# Editing a minibinder against phosphoribosyl-ATP pyrophosphatase

The target was phosphoribosyl-ATP pyrophosphatase from a Clostridiaceae bacterium.

Target sequence: MPNVEKLSGQELIKKYGDNYFGILNSIFDLVKHREEYPVEGSYTNYLLQRGSDHILKKVGEECTEAIIAFKNNNAEELVHEISDLFYHLTVALAHFDVDLEKIFAELVDRRSR

Starting minibinder sequence: GPNFTEEEVQEIVNKMAKEFIKRAKEVLKKLGKEPESLGQLVDLLAFYIGLEIKKAAKRPGMTKEKLLKFAEEQIKEAVEFIREKAKKQ

Predicted complex (target, then binder):
């Protein structure tokens, strides 16, 4: 077995990404797909049509709600708000053409620091 | 060559996504839930159904009739998943 600690973060994400954070990858790919092939009724298309300012406002709101959930020590609320934060943050990343793989590759690279 | 052009498959994918989302919203409405209450999950499932359609379209011997039947089966299963998820809200 190769020593995974010697692989770059991007190599690790490519090899194991779907097994680690596959749902975020799927959300990113969903957004890119909806940009190219809009679907009537799609929540993602609704966000994309409202535009970058609206998407970024959603990110800020979800971040604030997550902070409140932490302060309330409410794990169920926290899971909900963090999930919403990840979803809208991933939509923002895709809309601004920031590769999700590079974000996770950076985190993987930090594991050896 | 391939069974379908990319454009032919994408047209089917878009049509099935629209149909699934419509049915999922109808199920939510019948259960007294807001049609958008599971919007993220519904959209993600529609995307996964699209990926399965694209994969099935490449199977040897696949016809449009068989592909549409496959797509309908995927939609029915996903609608049932939405129904069960909504009941637990």
């Amino acid at each position: 077995m190769p020593n995974v600690e010697k692989l770059s973060g991007q190599e690790l994400i490519k090899k194991y990404g779907d097994n680690y954070f596959g749902i975020l990858n799927s959300i990113f790919d969903l957004v890119k797909h909806r940009e190219e092939y809009p679907v009537e009724g799609s929540y993602t298309n609704y966000l994309l049509q409202r535009g970058s300012d609206h998407i970024l406002k959603k990110v800020g709101e979800e971040c604030t709600e997550a902070i409140i959930a932490f302060k309330n020590n409410n794990a169920e609320e926290l899971v909900h708000e963090i999930s919403d934060l990840f979803y809208h943050l991933t939509v923002a990343l895709a809309h601004f053409d920031v590769d999700l793989e590079k974000i996770f590759a950076e985190l993987v690279d930090r594991r050896s620091r | 060559g391939p069974n379908f052009t990319e454009e032919e498959v994408q047209e089917i994918v878009n049509k099935m996504a629209k149909e699934f989302i419509k049915r999922a919203k109808e199920v939510l409405k019948k259960l007294g839930k807001e049609p958008e209450s599971l919007g993220q999950l519904v959209d993600l499932l529609a995307f996964y159904i699209g990926l399965e359609i694209k994969k099935a379209a490449k199977r040897p011997g696949m016809t449009k009739e068989k592909l549409l039947k496959f797509a309908e089966e995927q939609i029915k299963e996903a609608v049932e998943f939405i129904r069960e998820k909504a009941k637990k809200q």

All structures and binding effects described here were computed, and none was measured.

## 1. L44F and A46N

Both edits fell in binder helix 2, where L44 rested against target S26 and A46 grazed target R34. The variant ranked worse than the starting design, which remained the current lead. It could not be placed reliably on the target, so its contacts were unknown. Either larger side chain may have crowded the interface.

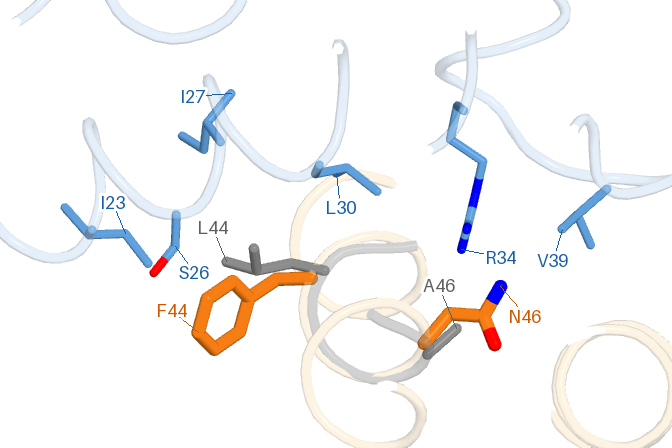
L44F and A46N overlaid on the earlier pose near target S26, L30 and R34, with old side chains gray, new ones orange and target residues blue. The close-ups each come from a single predicted structure, whose polar contacts are dashed; the description keeps to bonds found in a majority of the models.

## 2. D43W and A46V

Binder D43, in helix 2, formed a salt bridge with target R34, which binder A46 only brushed. D43 also lay against target L30 and S42 and hydrogen-bonded to S42, T44 and the backbone of Y43 and T44. The edits were predicted to be deleterious. No dependable complex emerged, but tryptophan probably could not replace a small carboxylate in this polar network. Valine may have added to the cost.

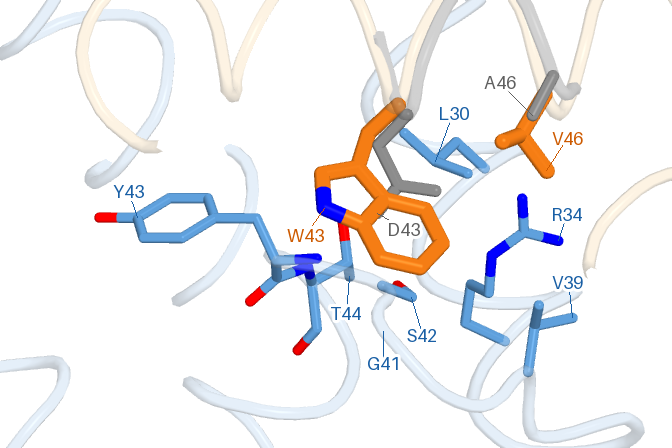
D43W and A46V overlaid on the earlier pose, with target R34, S42, Y43 and T44.

## 3. L44F and A46E

Binder L44, beside target S26, again became phenylalanine, while A46, at the edge of target R34, became glutamate. This pair was predicted to diminish binding sharply. Its binding geometry was unresolved. Glutamate can pair with arginine, but any such attraction was perhaps outweighed by crowding or by repulsion from binder D43.

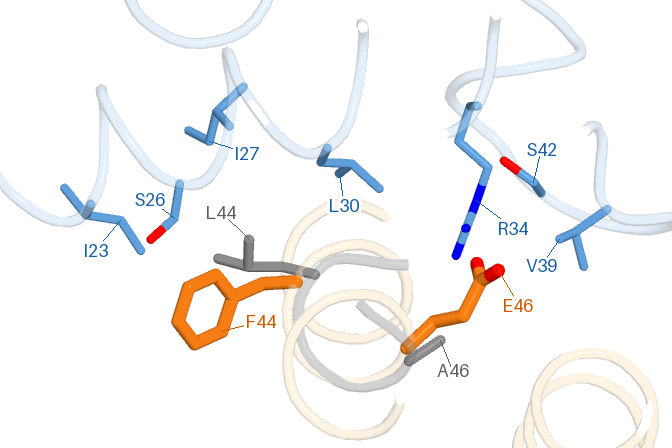
L44F and A46E superimposed on the earlier pose near target S26, L30 and R34.

## 4. A17T and Y48L

A17 in binder helix 1 touched target loop residue V39, and Y48 in helix 2 leaned on target S26 and hydrogen-bonded to it. The variant ranked worse than the current lead. Without a trustworthy placement, the cause stayed open: branched threonine may have fitted poorly against V39, or leucine may have been unsuited to its site.

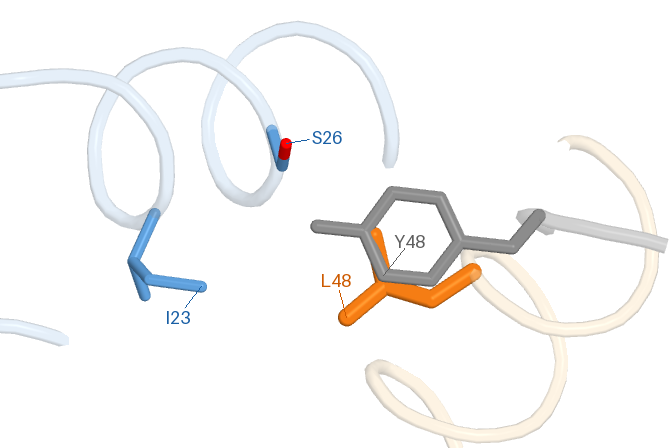
Y48L with target I23 and S26.

## 5. I21L and A46V

I21 in binder helix 1 sat against target loop residues G41 and S42, while A46 skimmed target R34. Together, the edits were predicted to be strongly deleterious. New contacts could not be assigned. Both positions stayed hydrophobic, which suggested a problem of shape or size.

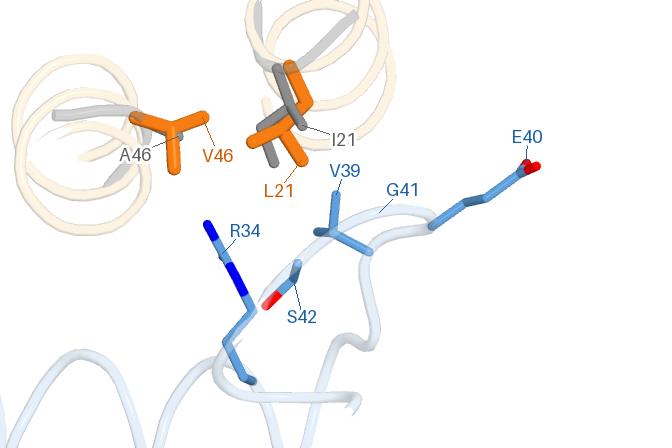
I21L and A46V overlaid on the earlier pose beside target R34, G41 and S42.

## 6. K25T and D43Y

K25 in binder helix 1 hydrogen-bonded to the backbone of target G41, and D43 held the polar network around target R34 and S42 to T44. The variant ranked far worse. Its position on the target was uncertain. Threonine was probably too short to reach G41, and tyrosine lacked the charge and compactness of aspartate, though the two effects could not be separated.

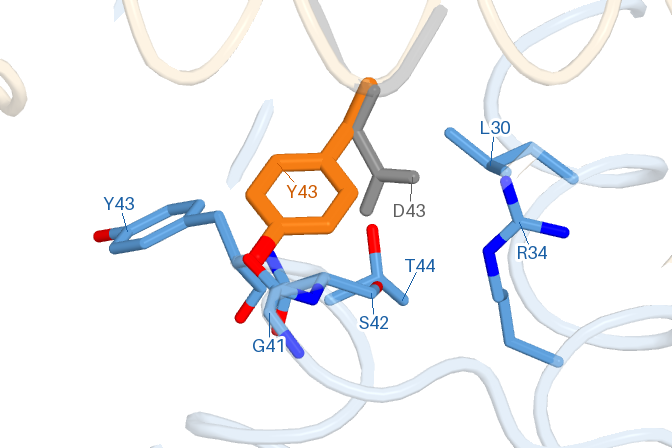
D43Y superimposed on the earlier pose among target R34, S42, Y43 and T44.

## 7. N14F and I21T

In binder helix 1, N14 made glancing contact with target H33, Y37, P38 and V39, and I21 met target G41 and S42. These edits were predicted to diminish binding. No convincing complex was modelled. Threonine may have offered the loop too little nonpolar surface, or phenylalanine too much bulk.

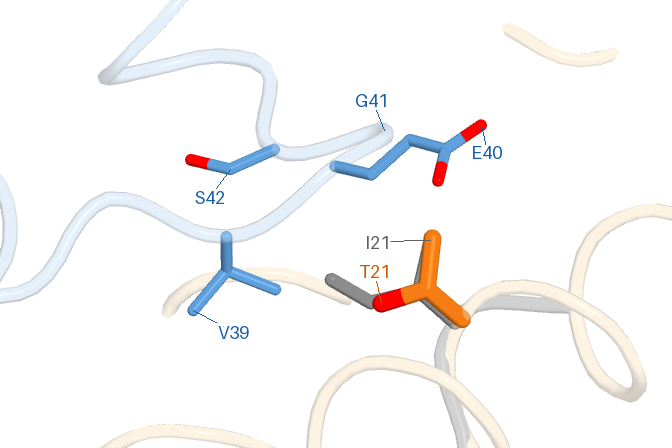
I21T overlaid on the earlier pose along target V39 to S42.

## 8. Q10I and A17I

Q10 in binder helix 1 hydrogen-bonded to target H33 and lay against Y37, while binder A17 faced target V39. Isoleucine at both sites ranked worse. The variant had no reliable orientation on the target. A branched side chain at position 17 might have held the loop away, as in variant 4, but neither variant isolated that edit.

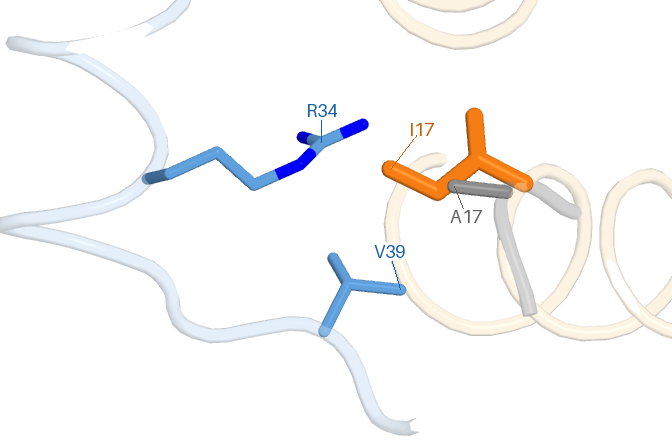
A17I superimposed on the earlier pose near target R34 and V39.

## 9. I21S

This single edit shortened the binder side chain that covered target G41 and S42. It was predicted to be deleterious. Although the new contacts were undetermined, the loss belonged to position 21 alone. Glycine leaves the target backbone accessible, and isoleucine probably covered it in a way that small, polar serine could not.

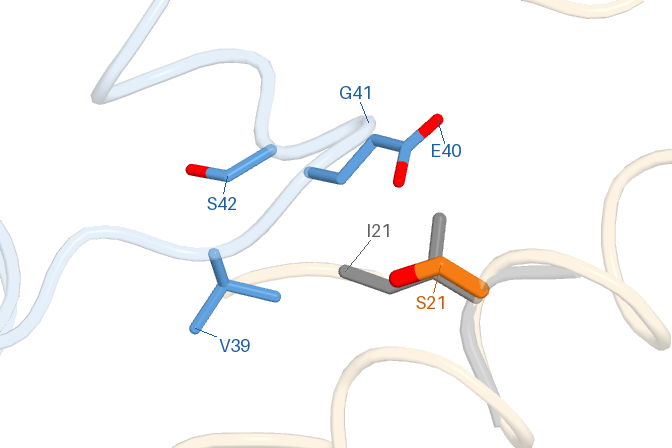
I21S overlaid on the earlier pose beside target V39 to S42.

## 10. I21F and Q40L

Binder I21, over target G41 and S42, was edited along with Q40 in helix 2, which touched target Y43 and Y87 and hydrogen-bonded to D84. Predicted binding diminished. The complex was too uncertain to interpret. Leucine's side chain cannot donate a hydrogen bond to D84, and phenylalanine may have been too large for the loop, so either could have been responsible.

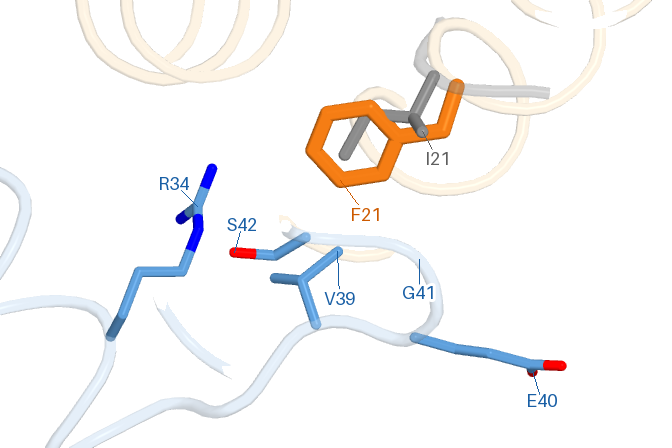
I21F superimposed on the earlier pose, with target R34 and V39 to S42.

## 11. I21L and D43Y

Binder I21 and D43 both contacted target S42, with I21 also reaching target G41 and D43 pairing with target R34. The combination ranked far below the current lead. No placement was dependable. As in variant 6, loss of the aspartate's polar bonds was a plausible cause, though leucine could also have contributed.

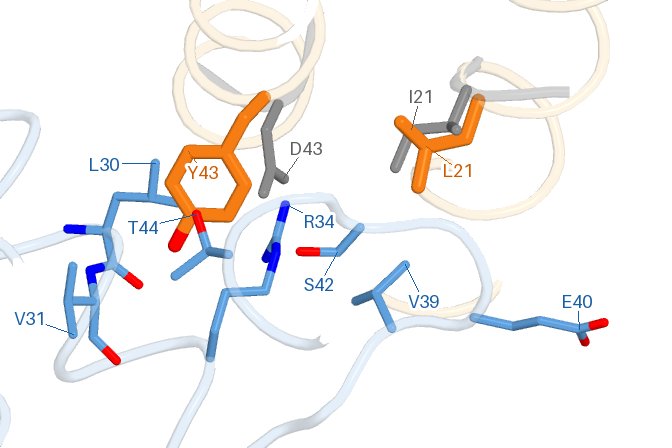
D43Y and I21L overlaid on the earlier pose near target L30, R34, S42 and T44.

## 12. R23Q and E52Q

Neither R23 in binder helix 1 nor E52 in helix 2 touched the target consistently. The edits were predicted to be beneficial, and both were carried forward in the current lead. The glutamines made no lasting target contact either, so contacts did not explain the gain. An indirect effect on the binder's helices was possible.

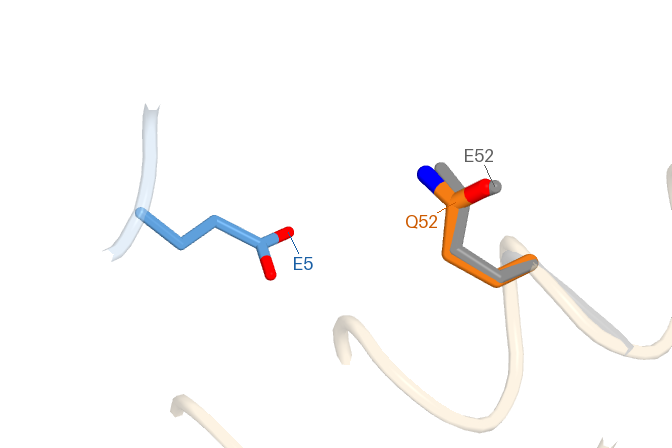
E52Q near target E5, with the old binder overlaid on the new pose.

## 13. G39F

G39 in binder helix 2 only grazed target Y43. Phenylalanine there was predicted to boost binding greatly and joined the current lead. F39 settled against Y43, and binder E36 gained a salt bridge with target K58, while also coming near the like-charged target E62. Adding a side chain probably filled empty space beside the tyrosine, and replacing flexible glycine may have steadied the helix.

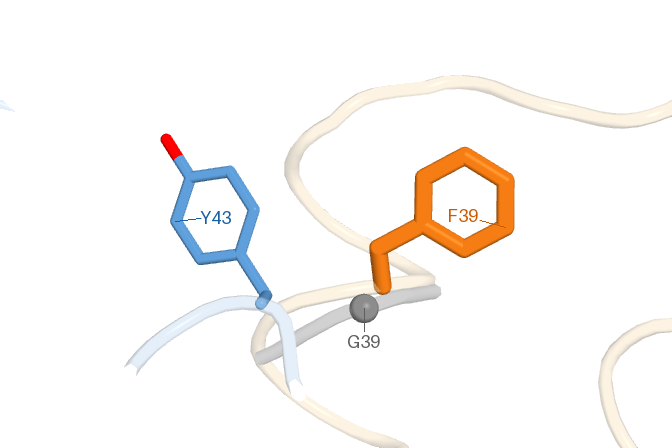
G39F beside target Y43.

## 14. Q10M and E77N

Binder Q10 engaged target H33 and Y37, and E77 in helix 3 rested against target K6. The pair was predicted to be neutral and was not kept. M10 retained the Y37 contact without the hydrogen bond to H33, while N77 merely brushed target V4. The H33 bond and K6 contact thus seemed dispensable, unless the edits had offsetting effects.

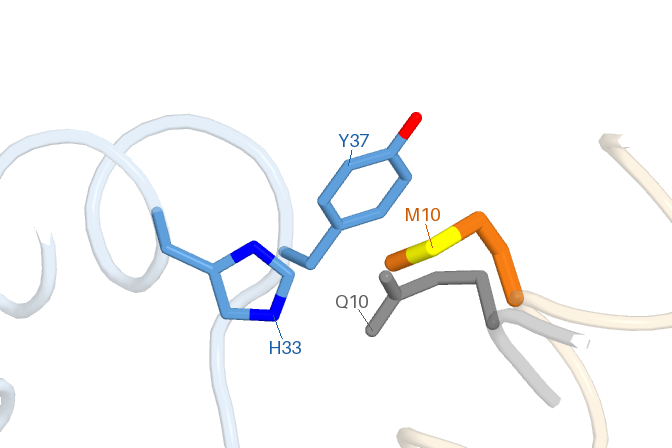
Q10M with target H33 and Y37.

## 15. Y48E and E77K

Binder Y48 lay against target S26 and hydrogen-bonded to it, while E77 touched target K6. The variant ranked better and became the current lead with both edits. Neither new residue held a persistent target contact, leaving the gain unexplained by direct interactions. Redistributed surface charge may have helped, but neither edit could be credited alone.

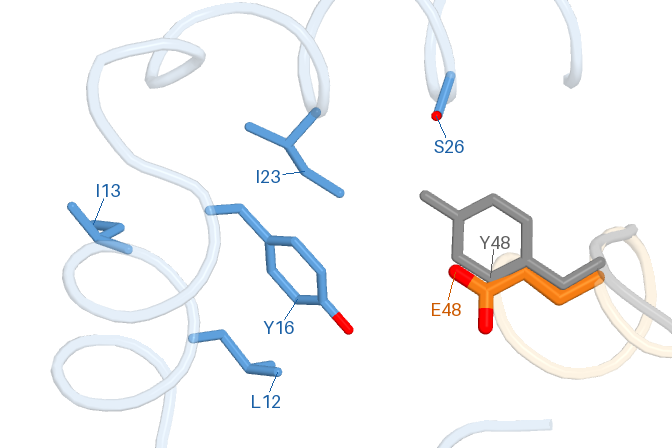
Y48E with target L12, I13, Y16, I23 and S26.

## 16. A46F

Binder A46, in light contact with target R34, was now edited alone. Phenylalanine was predicted to be strongly deleterious. F46 still only skimmed R34, and binder D43 lost its hydrogen bond to the backbone of target Y43. The ring probably disturbed the neighbouring polar network without adding useful packing. A need for a small residue here also fitted the earlier paired edits to asparagine, valine and glutamate.

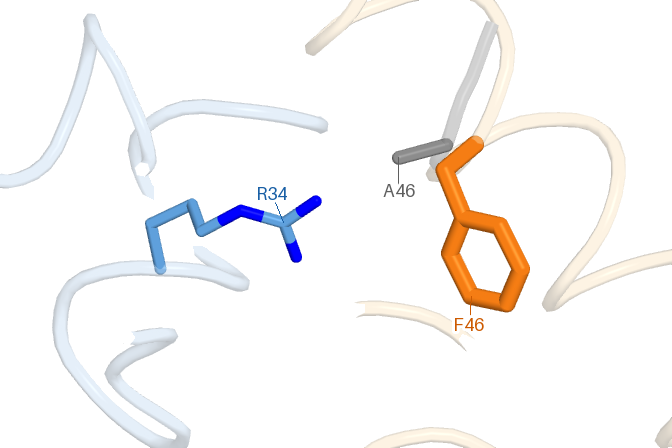
A46F beside target R34.

## 17. K87E

K87, near the end of binder helix 3, had no regular partner on the target. Reversing its charge was predicted to be neutral, and the current lead kept lysine. E87 found no partner either, and was probably too distant for its charge to matter.

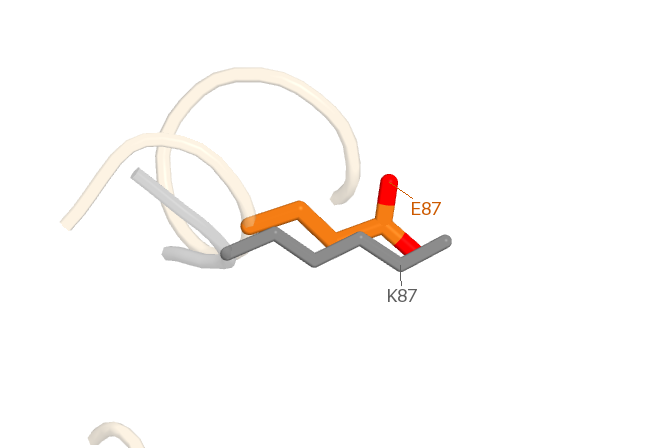
K87E, with no target residue near enough to be drawn.

## 18. F39E

This edit replaced the binder ring lying against target Y43 with an acidic side chain. The variant ranked about level with the current lead, so F39 stayed. E39 also rested against Y43, plausibly through its methylene groups. The gain in variant 13 therefore seemed to come from having a side chain in place of glycine, with no need for an aromatic ring.

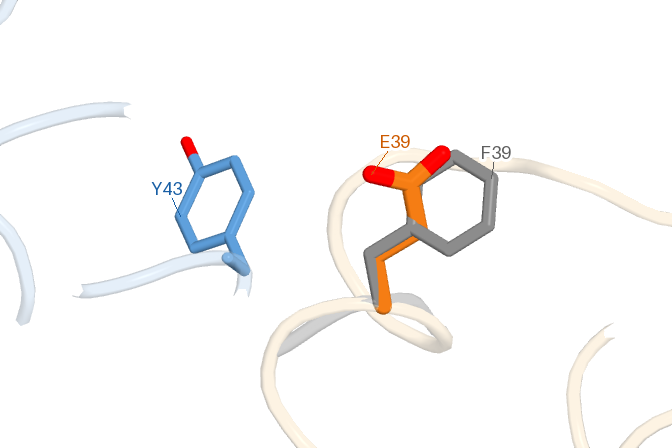
F39E beside target Y43.

## 19. F81D

F81 in binder helix 3 made no sustained contact with the target. Aspartate left predicted binding essentially unchanged and was not carried forward. D81 did not engage the target either, which probably explained why so large a chemical change was tolerated.

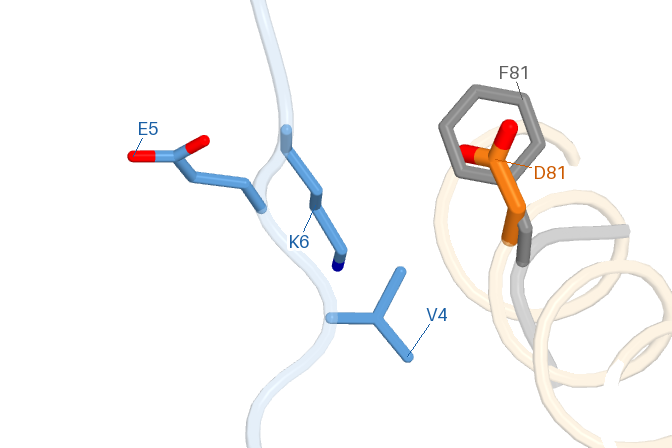
F81D with target V4, E5 and K6.

## The final design

Variant 15 was the overall best, carrying R23Q, G39F, Y48E, E52Q and E77K. It ranked far better than the starting design, and its interface was predicted with confidence.

Final sequence: GPNFTEEEVQEIVNKMAKEFIKQAKEVLKKLGKEPESLFQLVDLLAFEIGLQIKKAAKRPGMTKEKLLKFAEEQIKKAVEFIREKAKKQ

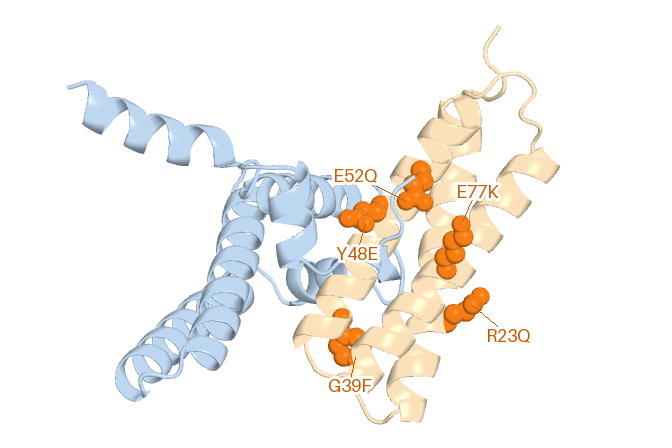
The whole final complex, with the target pale blue, the binder pale orange and side chains that differ from the start as orange spheres.

## What the predictions favored against this target

The modelled interface centred on binder helix 2. The predictions favored a compact aspartate at position 43, paired with target R34 and hydrogen-bonded to S42, T44 and the nearby backbone, with a small alanine at binder position 46. Position 39 benefited from a side chain reaching target Y43, and phenylalanine and glutamate served about equally. Binder Q40 supplied a polar partner for target D84, L44 met target S26, and E36 paired with target K58. Binder F47 covered target D29, L30 and H33. None of these last four binder residues was tested alone.

Binder helix 1 followed the target loop from Y37 to S42. The favored design kept small A17 against target V39 and hydrophobic I21 over target G41 and S42, while binder K18 paired with target E40 and K25 reached the G41 backbone.

The predictions argued most directly against bulk at binder position 46 and a small polar residue at 21. Paired edits also cautioned against aromatics at 43 or 44, branching at 17 and other replacements of I21. Binder positions 81 and 87 tolerated acidic residues, and the beneficial pairs R23Q with E52Q and Y48E with E77K showed that predicted binding could improve even when the new side chains did not engage the target.